# Mutating a nanobody against a FAS1-like dehydratase domain

The target is a bacterial FAS1-like dehydratase domain-containing protein.

Target sequence: MDKDAVGKEIGPFSYITWERKIKQSVETTGDKNPLYVDEEFASNSRHSGVIVPPAMANAYFVGIPIWSVIEVCKIDRTKALHAEQEYEFVKPIKPCTLLSTYYKIVDIYEKKGLGFVVVEGITKDERGDIVLKGKITLIER

Starting nanobody, numbered sequentially along the chain like the target: QVQLQESGGGLVQAGGSLRLSCAVSGITSSPDVMYWYRQAPGKQRELVAIITRSGRANYADSAKGRFTISRDNTKNTVYLQMDNLKPEDTAVYYCNALLDLRDYWGQGTQVTVSS

This is the structural model for those sequences.
């Protein structure tokens, strides 16, 4: 691991919440909350339409962007573990929204022979509103 | 207290140029990311350009090839050079900064492009 990576900024990363991606998320999780799948129900809700499931943060916040952390911190991919993630959902996300995710590497340390990388980040919608704040911890064995 | 102040807006003829500035004050460290957004009458606010602390820039499709974002970290100021302006670029332009996962906005500066 490269401890000089602390303070480095990574992004932005683009992700579009295409309807097919929402459908895939619902199928994978089995979460059939009518806010995600029922246009009539969602249109009558306070959201005025279908919203993106919270579990999609695993794709738009963690998914492809996390590989850039591995590269920047020079983590051995064969030893990398995803220890934990934390999300704060700030606003609902509408379908077909261009999301932009930005990371900052906030800490790199060793504990009990393991290397730890802590990353904080945010995701913004097209209007510049923060929709999610997140924190990811990676381990290098 | 963190404050963002835009300047450089005004009235310009189509094909003309303007340079917007945004000064950030009340900070102890340079912002992680600086943004320009714009909002035309009756439309949603939209991204124009992004610049990271290291100077890496990205642009919305509408801005590519015409607008250039830059920053001076010693002055904590971000700039937007707008060239070959079109009437559809008429909007209030907002500066936005991300610092310590907190989101800060300026009050905006009006850009009006006449045909």
């Amino acid at each position: 691991m490269d401890k000089d990576a602390v303070g480095k900024e990574i992004g932005p990363f683009s992700y579009i919440t295409w309807e097919r991606k929402i459908k895939q998320s619902v199928e994978t999780t089995g979460d059939k909350n009518p806010l995600y799948v029922d246009e009539e129900f969602a249109s009558n809700s306070r959201h005025s339409g279908v919203i993106v499931p919270p579990a999609m943060a695993n794709a738009y916040f963690v998914g492809i962007p996390i590989w850039s952390v591995i590269e920047v911190c020079k983590i051995d991919r064969t030893k990398a573990l995803h220890a934990e993630q934390e999300y704060e959902f700030v606003k609902p996300i509408k379908p077909c929204t261009l999301l932009s995710t930005y990371y900052k590497i906030v800490d790199i340390y060793e504990k009990k022979g393991l290397g730890f990388v802590v990353v904080e980040g945010i995701t913004k919608d097209e209007r510049g509103d923060i929709v999610l704040k997140g924190k990811i911890t990676l381990i290098e064995r | 207290q963190v404050q963002l102040q835009e300047s450089g807006g005004g009235l310009v003829q189509a094909g003309g140029s303007l340079r917007l500035s945004c000064a950030v004050s009340g900070i102890t460290s340079s912002p992680d990311v600086m943004y320009w957004y714009r909002q035309a009458p009756g439309k949603q606010r939209e991204l124009v350009a992004i610049i990271t602390r290291s100077g890496r820039a990205n642009y919305a499709d509408s801005a590519k090839g015409r607008f250039t974002i830059s920053r001076d970290n010693t002055k904590n100021t971000v700039y937007l050079q707008m060239d070959n302006l079109k009437p559809e670029d008429t909007a209030v332009y907002y500066c936005n900064a991300l610092l310590d996962l907190r989101d800060y906005w300026g009050q905006g500066t009006q850009v009006t492009v006449s045909s």

Every structure and binding effect described here is a computer prediction, not a measurement.

## The flanks of CDR2 and CDR3

Round 1. The nanobody's N58, in CDR2, only grazes the target's P12. What does N58Y do?

Result: The variant is about level with the starting design by the score, so the start remains the template, the best design so far. Y58 rests against P12, as aromatic rings often do with proline, but the contact brings no clear gain.

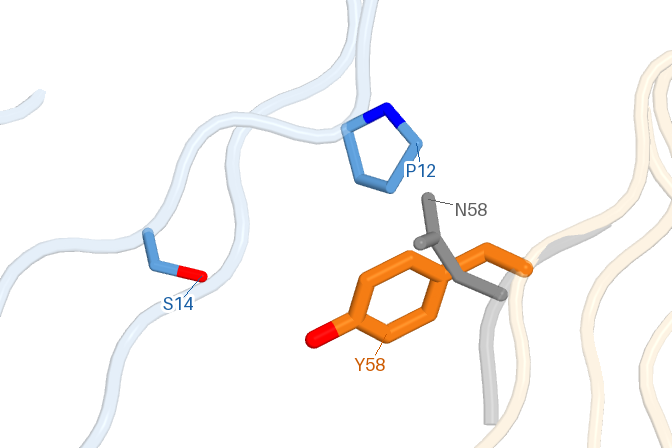
N58Y near the target's P12 and S14, with the old side chain in gray, the new one in orange and target residues in blue. Only one of the repeated predictions is pictured each time, with dashes for its possible hydrogen bonds; the discussion ignores those that don't recur across predictions.

Round 2. In CDR3, N96 hydrogen-bonds to the target's K124. How does N96Q fare?

Result: It is inferior by the score, and no reliable binding pose emerges. Glutamine keeps the amide but adds a carbon, which suggests that the bond to K124 depends on a short side chain.

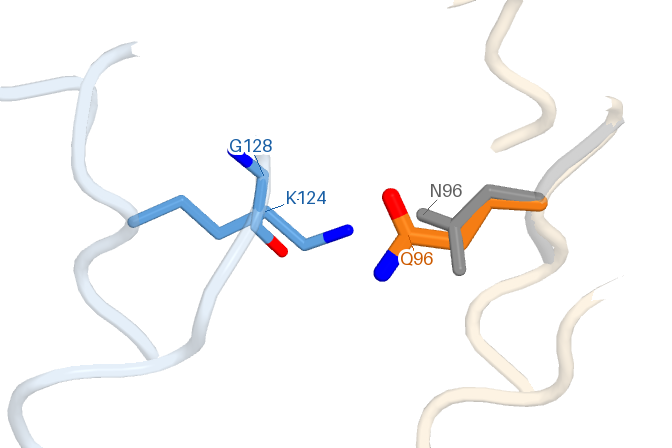
N96Q laid onto the template's pose, with the target's K124 and G128.

Round 3. CDR3's D103 forms a salt bridge with the target's K124 and sits against I130. What happens with D103E?

Result: By the score, the longer acid is inferior. E103 keeps both interactions, but elsewhere the nanobody's D32 stops packing against the target's K104, and its L101 loses touch with I122. The extra length may nudge the binder out of place.

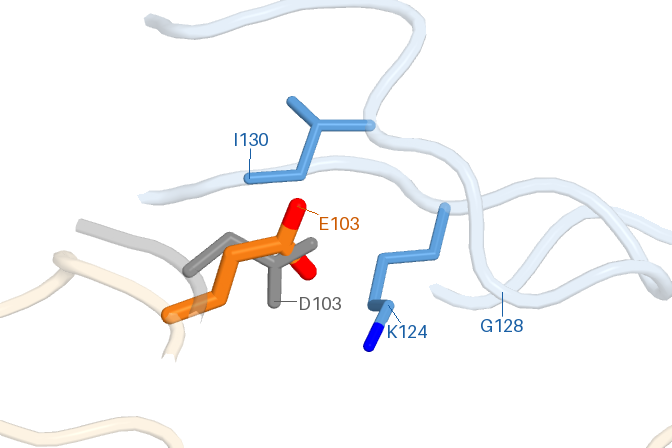
D103E beside the target's K124, G128 and I130.

Round 4. Back at N58 and its faint contact with the target's P12, what about N58H?

Result: This variant is superior by the score and becomes the template. H58 has no consistent contact with the target in this model, so the contacts do not explain the gain.

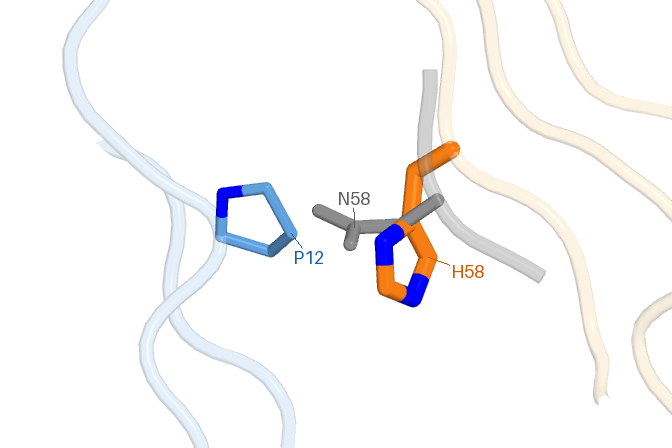
N58H next to the target's P12.

## The loops around the target's E9 and K104

Round 5. T52, in CDR2, just brushes the target's E9. What does T52N change?

Result: The score rates it inferior to the template. N52 finds no stable partner, and two nanobody residues lose packing: Y35 on the target's K124 and L101 on I122. Threonine's branched side chain may help hold CDR2 in a shape that seats the whole binder.

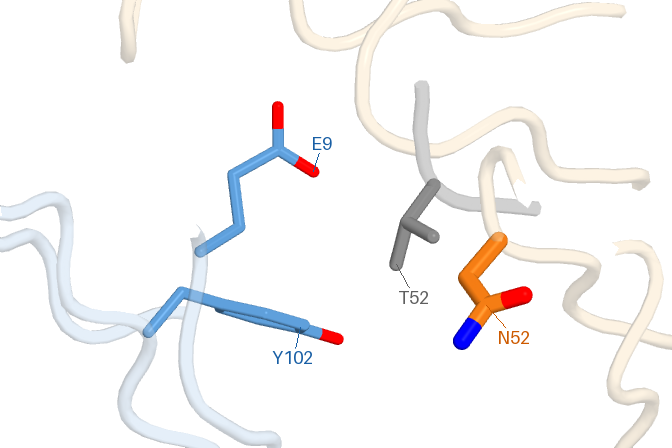
T52N with the target's E9 and Y102.

Round 6. CDR3's D100 lies at the fringe of the interface, scarcely reaching the target's K104. How does the charge reversal D100R do?

Result: It is far inferior by the score, and its placement on the target is uncertain. A likely cause is repulsion between the new arginine and K104.

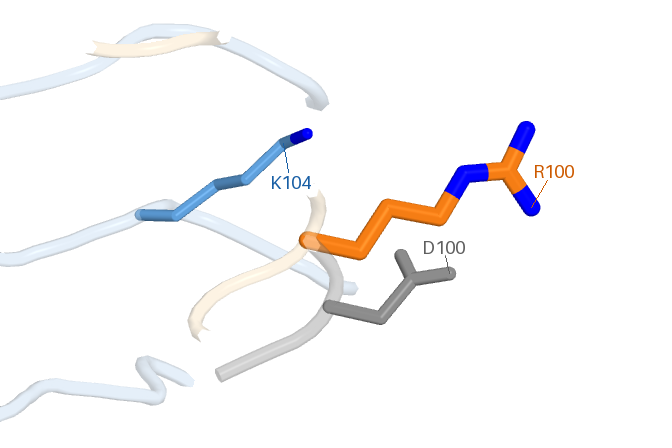
D100R near the target's K104.

Round 7. In CDR2, R53 hydrogen-bonds through its backbone to the target's E9, while its positive charge sits close to K104. What comes of R53T?

Result: Threonine proves inferior by the score. It keeps the backbone bond, adds another hydrogen bond to E9 and removes the positive charge near K104. All of that looks helpful, so the reason for the loss is unclear.

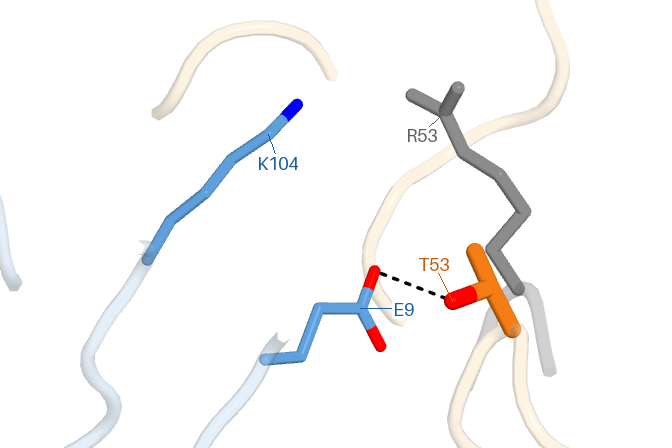
R53T with the target's E9 and K104.

Round 8. Returning to D100 and its slight touch on the target's K104, what does D100E do?

Result: The score is essentially unchanged, and the template keeps D100. E100 holds no lasting contact, although the nanobody's D32 and L98 both gain packing on the target's Y102. Taken with D100R, this suggests that charge matters more than exact length here.

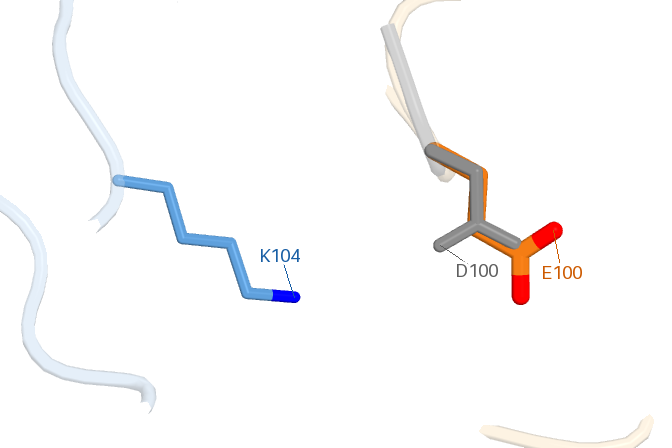
D100E near the target's K104.

Round 9. R53 still has its backbone bond to the target's E9 and its charge beside K104. What if R53G removes the side chain?

Result: The two designs are about equal by the score, and R53 stays. G53 preserves the backbone bond, so the arginine side chain appears dispensable. Since threonine does less well, this turn may simply be a poor place for branching close to the backbone.

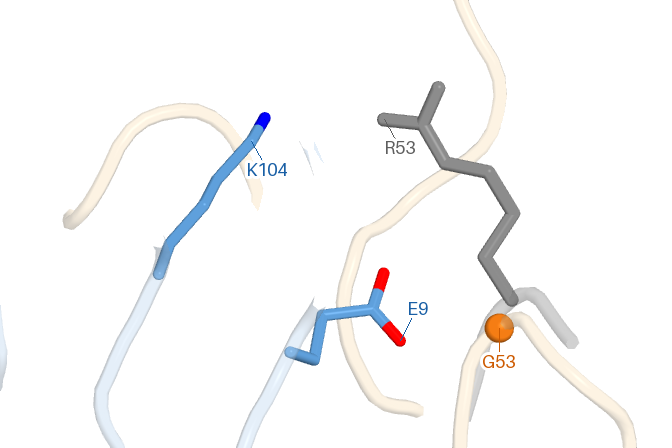
R53G with the target's E9 and K104.

## CDR3 along the target's strands

Round 10. The nanobody's L101 lies across the target's E120, G121 and I122, with a backbone hydrogen bond to K133. How does L101R fare?

Result: By the score it is far inferior, with no dependable pose. Arginine might pair with E120, but it probably sacrifices leucine's nonpolar fit against G121 and I122 and brings a positive charge near K133.

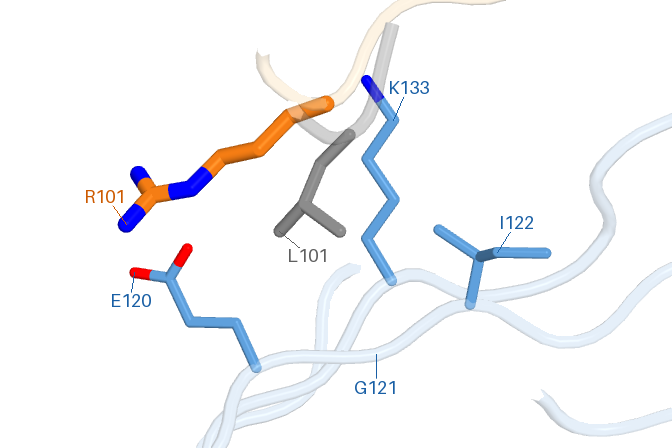
L101R laid onto the template's pose, with the target's E120, G121, I122 and K133.

Round 11. N96 supplies a hydrogen bond to the target's K124. What is the effect of N96M?

Result: Methionine is far inferior by the score, and the binder cannot be placed with confidence. It is longer than asparagine and lacks the amide oxygen that can accept a bond from lysine. With N96Q, this points to a need for a side chain that is both short and polar.

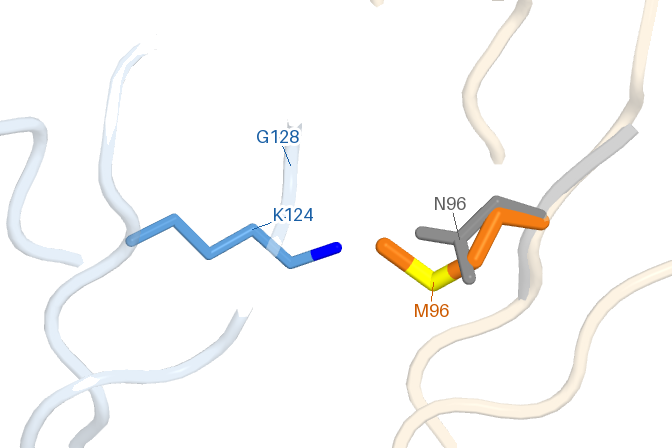
N96M laid onto the template's pose, with the target's K124 and G128.

## CDR1, CDR2 and the target's E9–G11 stretch

Round 12. In CDR1, V33 packs against the target's Y102. What does the much bulkier V33W do?

Result: It is far superior by the score and joins N58H in the template. W33 keeps the Y102 contact and also reaches the target's E9, I10 and G11. The broad indole ring likely fills space that valine leaves open between these two stretches of the target.

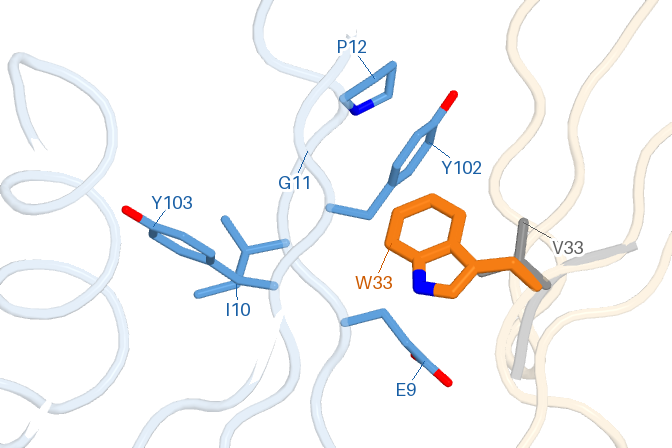
V33W among the target's E9, I10, G11, P12, Y102 and Y103.

Round 13. CDR2's S54 makes only glancing contact with the target's E9. What follows from S54P?

Result: The proline variant is inferior by the score. P54 has no persistent target contact, and the nanobody's W33 loses its packing on I10. Proline's rigid backbone may reshape CDR2 enough to disturb the nearby tryptophan.

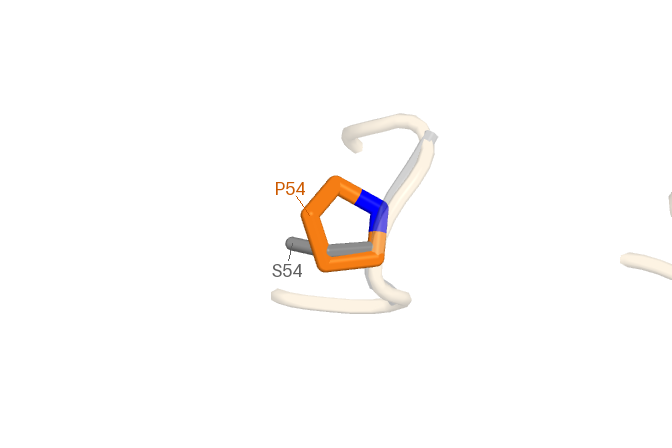
Close-up of S54P, with the old binder laid onto the new pose.

## The target's I130 and the backbone at E9 and G11

Round 14. In the current template, the nanobody's D103 packs against the target's I130, without its earlier salt bridge to K124. How does D103L do?

Result: The score marks it far inferior, and no trustworthy pose is found. Leucine might seem a natural partner for isoleucine, but the negative charge near K124 probably still matters. Glutamate, which keeps that charge, cost less in round 3.

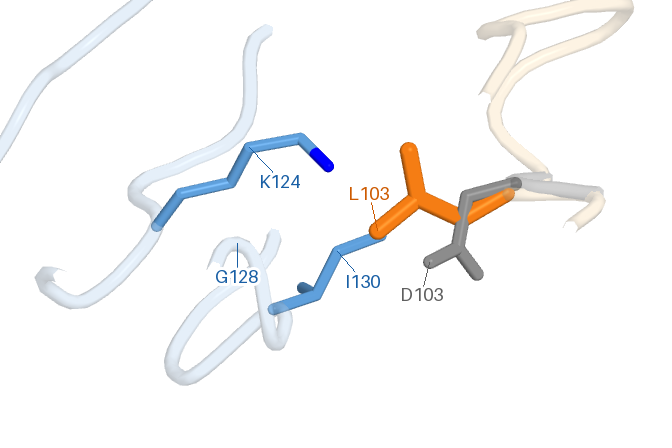
D103L laid onto the template's pose, with the target's K124, G128 and I130.

Round 15. R56, in CDR2, hydrogen-bonds to the target's backbone at E9 and G11. What happens with R56G?

Result: Glycine is inferior by the score. Both bonds disappear, and the nanobody's W33 slips off the target's I10. The arginine likely holds CDR2 against this stretch, helping to keep the tryptophan seated.

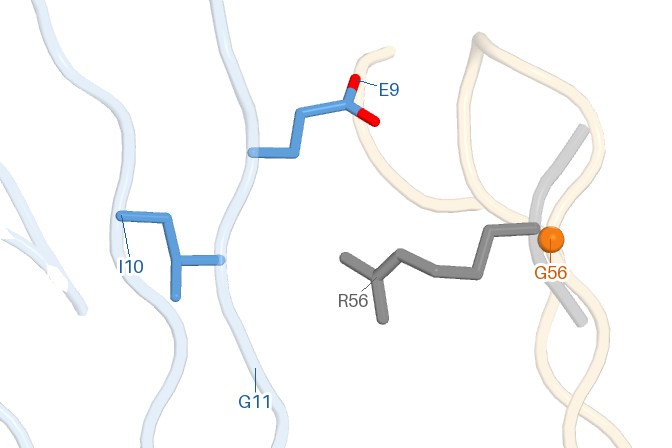
R56G beside the target's E9, I10 and G11.

## What this target wants from a binder

The best design overall is V33W/N58H. It is far superior to the start by the score, and its modelled interface is moderately confident.

Final sequence: QVQLQESGGGLVQAGGSLRLSCAVSGITSSPDWMYWYRQAPGKQRELVAIITRSGRAHYADSAKGRFTISRDNTKNTVYLQMDNLKPEDTAVYYCNALLDLRDYWGQGTQVTVSS

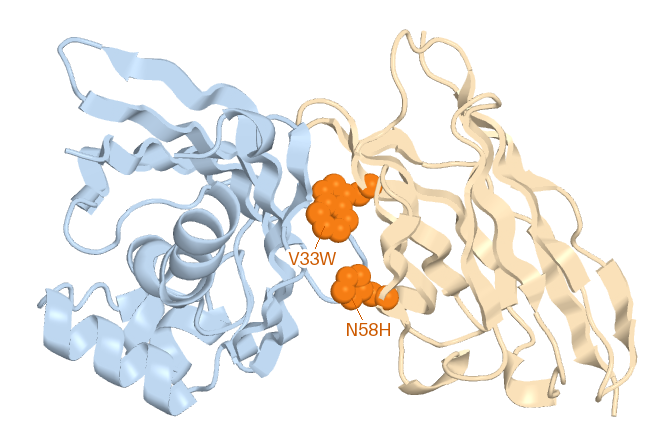
The final complex, with the target in pale blue, the nanobody in pale orange and the side chains that differ from the start as orange spheres.

The predictions favor a large aromatic side chain at nanobody position 33, spanning the target's E9–G11 stretch and Y102. Beside it, they favor R56 for its bonds to the target's backbone, and histidine at 58. In the final model, H58 hydrogen-bonds to the backbone of G11 and packs on P12, though neither contact was steady when it was introduced.

In CDR3, the predictions favor a short amide at 96 for the target's K124, leucine at 101 against E120–I122, and a short acid at 103 by I130. Position 100 accepts either acid. The framework's Y37, Q44, R45 and W105 contact the target's R127–D129 loop, but their preferences are untested.

The changes predicted to hurt most are arginine at 100 or 101 and nonpolar side chains at 96 or 103. Lengthening 96 or 103 while keeping the chemistry is also unfavorable, as are T52N, R53T, S54P and R56G in CDR2. An added contact is no guarantee of tighter predicted binding: N58Y and R53T each make one, and neither improves the design.